The target is a eukaryotic adenylate kinase, an enzyme that transfers phosphate between adenine nucleotides. Its binding site combines a region rich in lysine and arginine with a largely hydrophobic patch.

Target sequence: MTPLKTAALPIIFVVGGPGSGKGTQCAKIVQNYKLTHLSSGDLLRADVESGSQRGKQIKEIMANGQLVALETVLDLIKEAMLKALTLGSKGFLIDGFPRDVTQGEKFEAEILPCAHVLFFDVSEDTMTKRLIGRGASSGRVDDNMETIKKRLETFRKQTQPVVEYYRAKKKLAQIKAEGTVDEIYAEVDKVMQKLVK

Starting minibinder, 77 residues: QNYFSPEENPELRFYYEIFSEAVKSILKEAKEKGLTQEEAEKIFDEVVEYYDEDMLYEIFALEVYFSKKIEEWFESQ

Structure prediction before any mutation:
């Protein structure tokens, strides 16, 4: 048994699209529950920036228009989880992962099953209200209505199979990401209280 | 091979198109107004930061890819 399997700390996948407020909610969870927040994007960036042998290989792969192998992303996540365990972590929020069902299945087979998936669902109207006009002053970011709608549709198409997979496993906590930060967190906190017993 | 494939990853295709158009615009401005490489890279970083709220490793991969394209353009000038 790996140290992670022995400790059996809760693992939570966080899924949410643009304008969902996912980042703010994750920050509140981390503060209140002392979980370790791990982002696949941040972990990959840190490895590349460290200048390690693996980081150099990853950077070259990406510069050539390829994505990093799933096994490498899982290794980065597992390494970070093991480090956090030695530092006293009470559990993990995994952000930016999984992107699809295959990623979720592989993670759970190689590391541990997740306890829940927090899905921050946002309506098109709310996403539009939250995102319109946020572009940089340089004019390089196109955040008009059409682009925002396409962004949401693309996210939902990519995410729908993941959501349905974990709903069928009775692990999905769908959070309606409407209303204020505090109103949304009240729902999130109810789910989290079940996990931290 | 795990290339950028919009058929298998529509979200990745969306960001690829956005970043590609952003880089084209940035490099056009660089040619017309004489932006330095550092200035061009900073503008691109702002575009990436706007879209990177989802914490996806695929967005970072695109950032690396297009940053290399910017670098190559300046080397060719």
């Amino acid at each position: 048994m790996t140290p992670l399997k022995t400790a059996a700390l809760p693992i939570i996948f966080v899924v949410g699209g643009p304008g969902s407020g996912k980042g703010t909610q994750c920050a509140k969870i981390v503060q209140n529950y002392k979980l370790t927040h791990l982002s696949s994007g941040d972990l990959l960036r840190a490895d590349v920036e460290s200048g390690s042998q693996r980081g150099k290989q990853i950077k070259e792969i990406m510069a050539n228009g390829q994505l990093v192998a799933l096994e490498t992303v899982l290794d980065l996540i597992k390494e970070a989880m093991l480090k956090a365990l030695t530092l006293g972590s009470k559990g993990f929020l995994i952000d930016g992962f999984p992107r699809d069902v295959t990623q979720g299945e592989k993670f759970e087979a190689e590391i541990l099953p997740c306890a829940h998936v927090l899905f921050f669902d946002v309506s098109e109207d709310t996403m539009t209200k939250r995102l319109i006009g946020r572009g940089a002053s340089s004019g390089r970011v196109d955040d008009n209505m059409e682009t925002i709608k396409k962004r949401l549709e693309t996210f939902r198409k990519q995410t729908q199979p993941v959501v349905e997979y974990y709903r069928a496993k009775k692990k999905l906590a769908q959070i309606k990401a409407e209303g204020t930060v505090d109103e949304i967190y009240a729902e999130v906190d109810k789910v989290m209280q079940k996990l931290v017993k | 091979q795990n290339y950028f494939s919009p058929e298998e990853n529509p979200e990745l295709r969306f960001y690829y198109e956005i970043f590609s158009e952003a880089v084209k615009s940035i490099l056009k401005e660089a040619k017309e107004k004489g932006l330095t490489q550092e200035e061009a890279e900073k503008i691109f970083d702002e575009v990436v930061e706007y879209y990177d709220e989802d914490m996806l490793y695929e967005i970072f991969a695109l950032e690396v890819y297009f940053s290399k394209k910017i670098e190559e353009w300046f080397e060719s000038q």

The binder has three helices. Its N-terminal loop lies against target G65, Q66 and L67, and helices 1 and 2 reach target R140, K150 and R151. An acidic loop follows, near target K22 and R45, before helix 3 covers target L44, V48 and M62.

All structures and outcomes here are model predictions, with no experiment behind them. Each mutant is made from the incumbent, the best design so far, and every replacement is in the binder.

Problem: Does D54W give better predicted affinity than the starting design has?

Solution: No, predicted affinity is about equal, and the starting design stays. In the acidic loop, binder D54 hydrogen-bonds through its backbone to target K22. Tryptophan only grazes target G16, G17, P18 and K22, so its large ring appears to be tolerated without finding much to pack against.

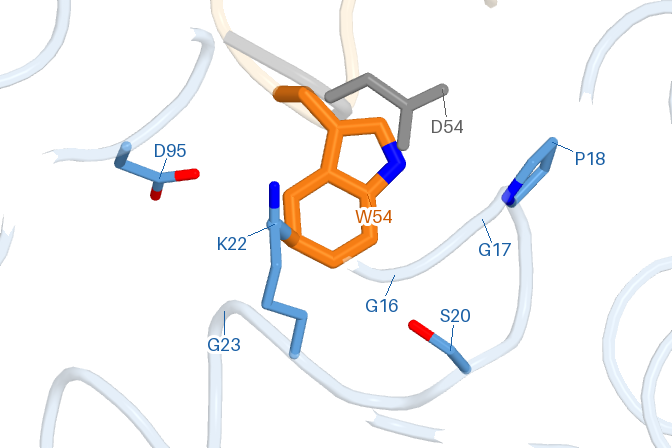
D54W near target G16, G17, P18 and K22, with the old side chain gray, the new one orange and target residues blue. Throughout, dashed lines are the polar contacts of just the one model drawn; the description keeps to bonds found in a majority of the models.

Problem: Judge the L56D mutant: does predicted binding drop?

Solution: No, it climbs in the model, and this mutant becomes the incumbent. Binder L56, in the same loop, rests against target G96. Aspartate keeps that contact and adds hydrogen bonds to target S39 and the backbone of G41, although binder M55 loses its contacts with those residues. A small hydrogen-bond acceptor probably suits this polar spot better than leucine does.

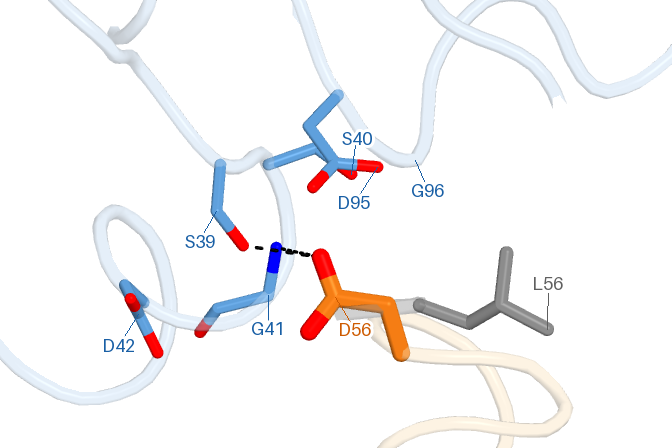
L56D beside target S39, S40, G41 and G96.

Problem: The E7G mutant and the incumbent are predicted to bind about equally. True or false?

Solution: False; the mutant is predicted to bind worse and is dropped. Neither residue at this N-terminal loop position holds a steady contact with the target, yet the binder adopts a different pose. Glycine may loosen the loop, but no direct contact explains the loss.

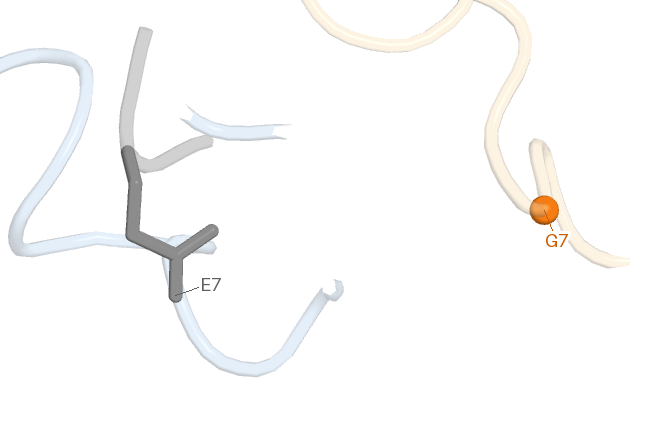
E7G, with the old binder laid onto the new pose and no target residue close enough to draw.

Problem: Does E58Y give better computed affinity than the incumbent has?

Solution: No, computed affinity is about equal, so the incumbent stands. Binder E58, in helix 3, forms a salt bridge with target R99, whereas tyrosine lies against target L67. An ion pair is exchanged for hydrophobic contact, apparently an even trade here.

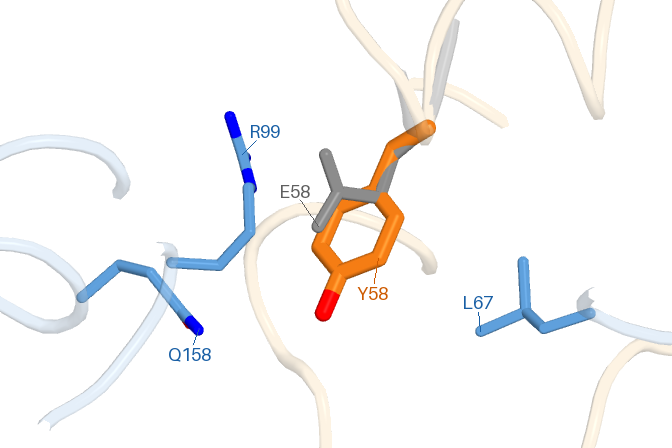
E58Y with target L67, R99 and Q158.

Problem: Judge the P6S mutant: does modelled binding drop?

Solution: No, it is predicted to climb, and P6S joins L56D in the incumbent. Neither proline nor serine steadily touches the target. Nearby, however, binder N2 gains contact with target G65, and binder F4 with target Q66 and L67. Removing proline's backbone constraint may let the N-terminal loop settle more closely.

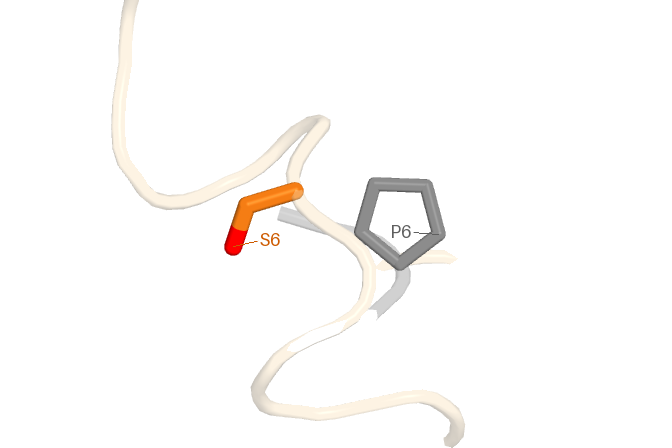
P6S, with no target residue near enough to show.

Problem: The D56L mutant and the incumbent bind about equally in the model. True or false?

Solution: False; this reversion is predicted to bind worse, so aspartate stays. Binder D56 now hydrogen-bonds to target S39 and S40 and to the backbone of S40 and G41. Leucine's side chain cannot make these bonds and instead leans on target R99. This supports the inference that the loop position benefits from a polar, acidic group.

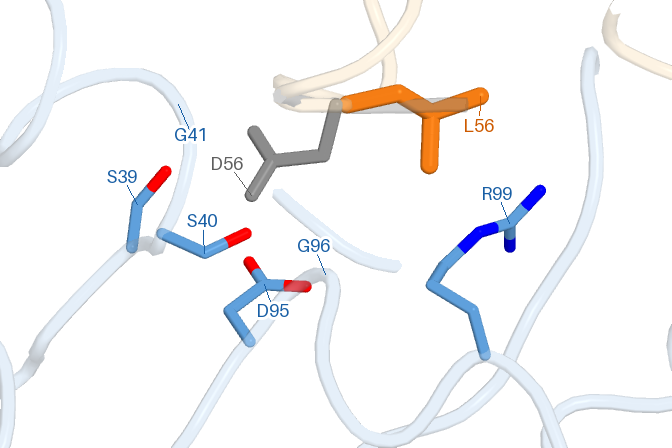
D56L among target S39, S40, G41, G96 and R99.

Problem: Does E71K improve on the incumbent's predicted affinity?

Solution: No, predicted affinity is poorer, and glutamate is kept. This helix 3 position has no lasting target contact with either residue. Elsewhere, binder D56 loses hydrogen bonds to target S39 and the S40 backbone while gaining a salt bridge to target R99. Added positive charge may be unwelcome near a basic site, but the contacts do not settle the cause.

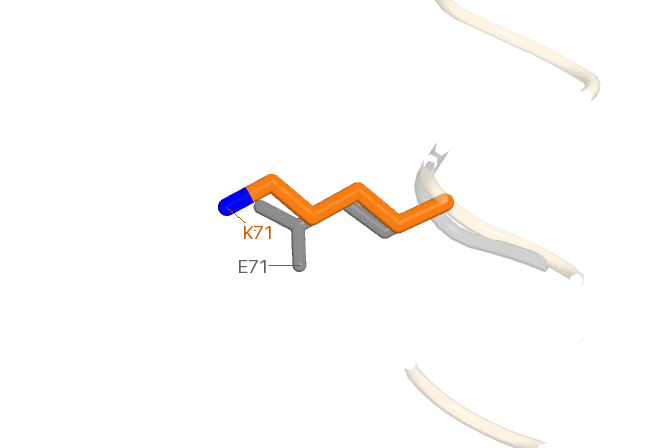
E71K, with no target residue within drawing distance.

Problem: Judge the Y15D mutant: is binding expected to drop?

Solution: Yes, predicted binding drops sharply, and the mutant is discarded. Binder Y15, in helix 1, only brushes target R151. With aspartate, the binder cannot be placed reliably, so there are no new contacts to interpret. The ring may support the binder's own fold, and aspartate is a poor helix former, but the slight target contact alone does not explain so large a loss.

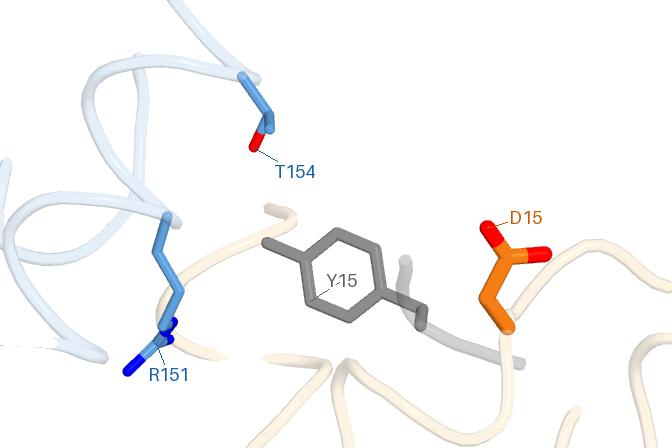
Y15D laid onto the earlier design's pose, near target R151 and T154.

Problem: The V64H mutant and the incumbent have about equal computed affinity. True or false?

Solution: False; computed affinity is far poorer, and valine stays. Binder V64, in helix 3, nestles against target K59, M62 and A63. Histidine touches the same residues and even hydrogen-bonds to the K59 backbone, but binder Y3 and F4 lose contact with target Q66. The larger, more polar ring probably fits badly and disturbs the wider interface.

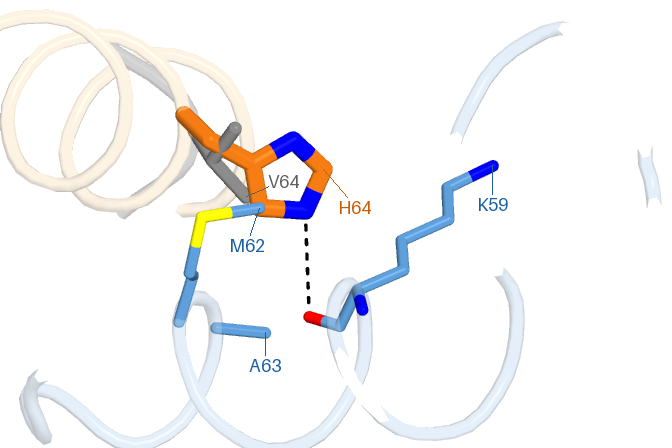
V64H against target K59, M62 and A63.

Problem: Does E29K give better modelled affinity than the incumbent has?

Solution: No, modelled affinity is about equal, and the replacement is not kept. Binder E29, in helix 1, forms a salt bridge with target R140, while lysine finds no steady partner. Binder E46 pairs with that arginine instead, which may compensate for the lost bridge.

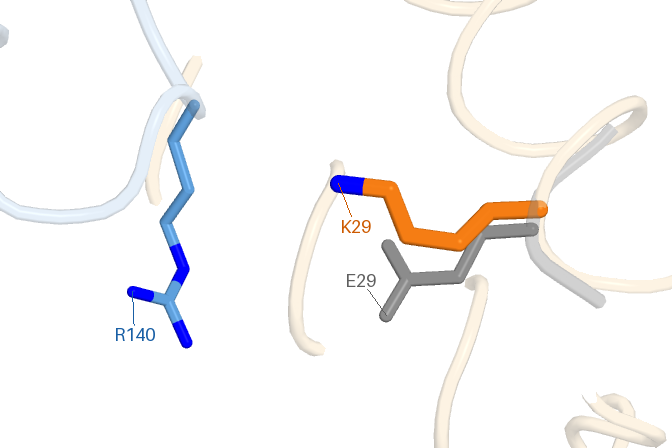
E29K and target R140.

Problem: Judge the Y57R mutant: does predicted binding drop?

Solution: No, it holds steady in the model, and the incumbent remains. Binder Y57, in helix 3, contacts target S40, L44 and V73 and hydrogen-bonds to target Q103. Arginine retains only the packing with L44 and V73. Its long aliphatic stem may supply the part of tyrosine's contribution that matters most.

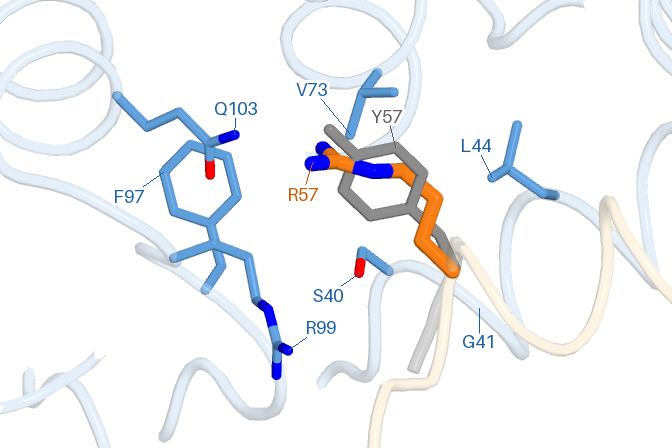
Y57R near target S40, L44, V73 and Q103.

Problem: The F60N mutant and the incumbent are expected to bind about equally. True or false?

Solution: False; the mutant is expected to bind worse and is set aside. From helix 3, binder F60 spans target L44, R45, V48 and M62. Asparagine hydrogen-bonds to the target G41 backbone and still touches L44 and R45, but no longer reaches V48 or M62. The new bond seems a poor substitute for covering this hydrophobic surface.

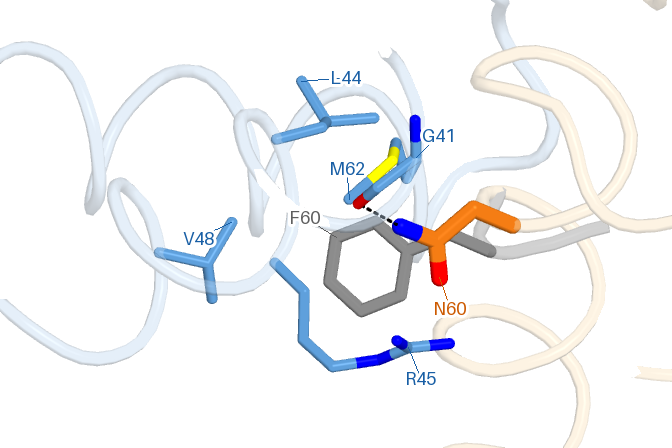
F60N with target G41, L44, R45, V48 and M62.

Problem: Does Y3E raise predicted affinity above the incumbent's?

Solution: No, predicted affinity is far poorer, so tyrosine stays. Binder Y3 shares a backbone hydrogen bond with target G65 and lies against target Q66 and L67. Glutamate holds none of these contacts, binder N2 and F4 lose packing too, and the pose shifts. The aromatic ring probably helps anchor the whole N-terminal loop.

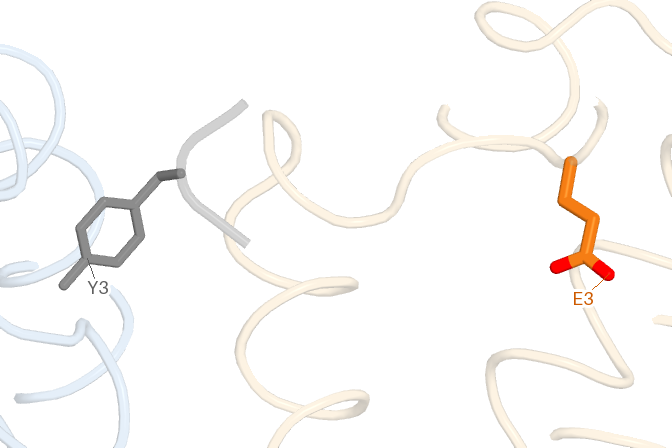
Y3E, with the old binder superimposed on the new pose and no target residue close enough to draw.

Problem: Judge the N2T mutant: does computed binding drop?

Solution: Yes, it is predicted to drop, and asparagine is retained. Both residues touch target G65 from the N-terminal loop, so the local contact does not explain the result. Binder F4 loses target Q66, and binder D56 loses its hydrogen bonds to target S40, suggesting that branched threonine alters how the binder sits.

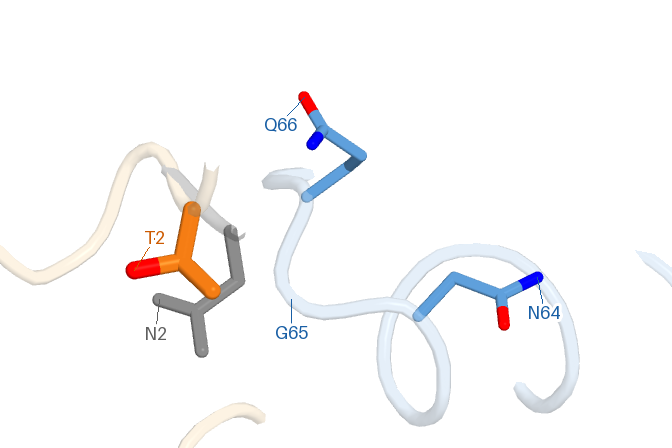
N2T beside target N64, G65 and Q66.

Problem: The F14L mutant roughly matches the incumbent in predicted binding. True or false?

Solution: True, they are predicted to bind about equally, and the incumbent stays. Binder F14, in helix 1, rests on target K150 and R151. Leucine keeps both and also touches target T154. A nonpolar side chain seems sufficient against the stems of these basic residues, with or without a ring.

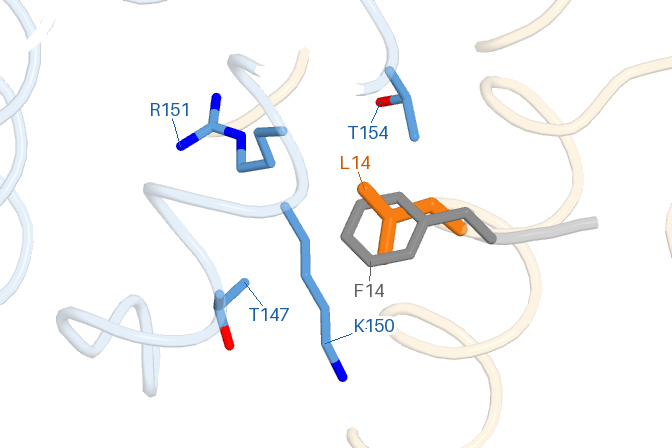
F14L near target T147, K150, R151 and T154.

Problem: Does E58Y give better predicted affinity now that the incumbent carries P6S + L56D?

Solution: Yes, predicted affinity is better, and E58Y is carried forward. Binder E58 here contacts target L67 and R99, forming a salt bridge with the latter. Tyrosine gives up the bridge but packs against both, whereas it previously reached only L67. Binder Q1 and Y15 also gain hydrogen bonds, to target Q66 and R151 respectively. The two E58Y mutants differ only by P6S, so the altered N-terminal loop may create a better setting for the ring.

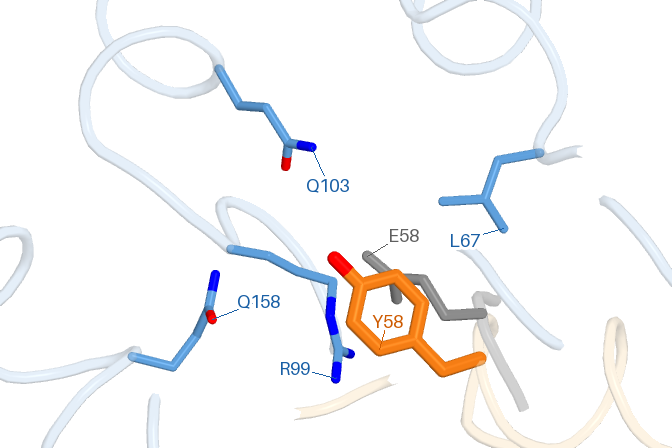
E58Y with target L67, R99, Q103 and Q158.

Problem: Judge the E49D mutant: does modelled binding drop?

Solution: No, it is predicted to hold steady, and the incumbent is unchanged. Neither acid at this helix 2 position keeps contact with the target, and the charge is preserved. Binder S25 gains a hydrogen bond to target R140 without evident benefit.

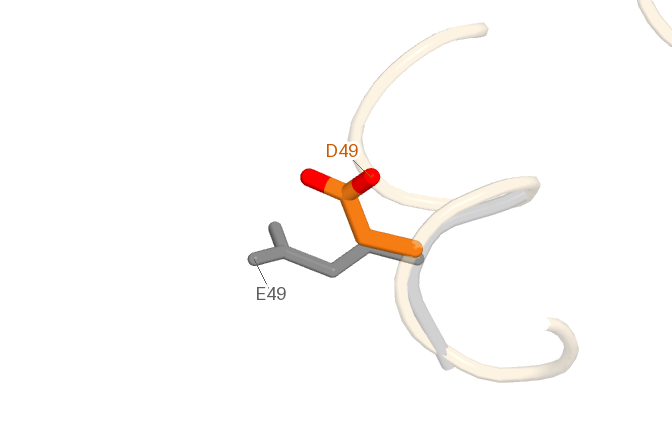
E49D, with no target residue close enough to appear.

The best design overall is P6S + L56D + E58Y. It is predicted to bind far better than the starting design, and its interface is modelled with confidence.

Final sequence: QNYFSSEENPELRFYYEIFSEAVKSILKEAKEKGLTQEEAEKIFDEVVEYYDEDMDYYIFALEVYFSKKIEEWFESQ

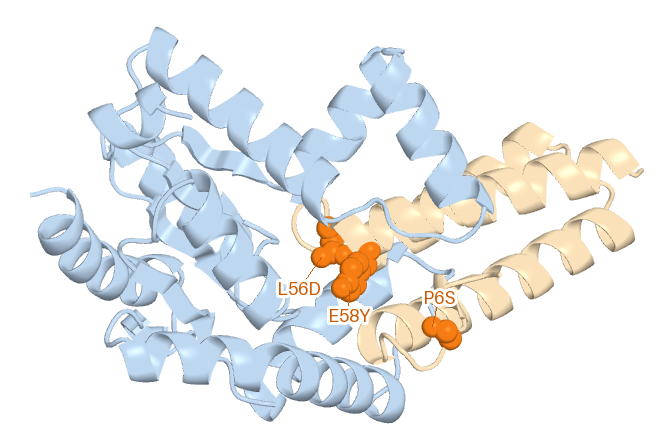
The final complex, with the target pale blue, the binder pale orange and the side chains of P6S + L56D + E58Y as orange spheres.

The predictions favor a binder that covers the target's hydrophobic patch closely, with aromatic F60 over target L44, V48 and M62 and compact, nonpolar V64 beside target M62 and A63. Binder Y3 and F4 hold the target loop from G65 to L67, and binder Y58 adds a ring against target L67 and R99, a benefit seen only alongside binder S6.

On the polar side, the predictions favor aspartate at binder position 56, whose partners shift from target S39, S40 and G41 to target R99 in the final design. There, binder D52 and D54 also pair with target R45 and K22 respectively, although D54 is replaceable. Binder positions 14, 29, 49 and 57 likewise tolerate the replacements tried.

The models disfavor leucine at binder position 56, small polar or acidic residues in place of binder Y3, Y15 or F60, and a bulky polar ring at position 64. They also penalize N2T, E7G and E71K, so a residue with little or no target contact should not be assumed free to change.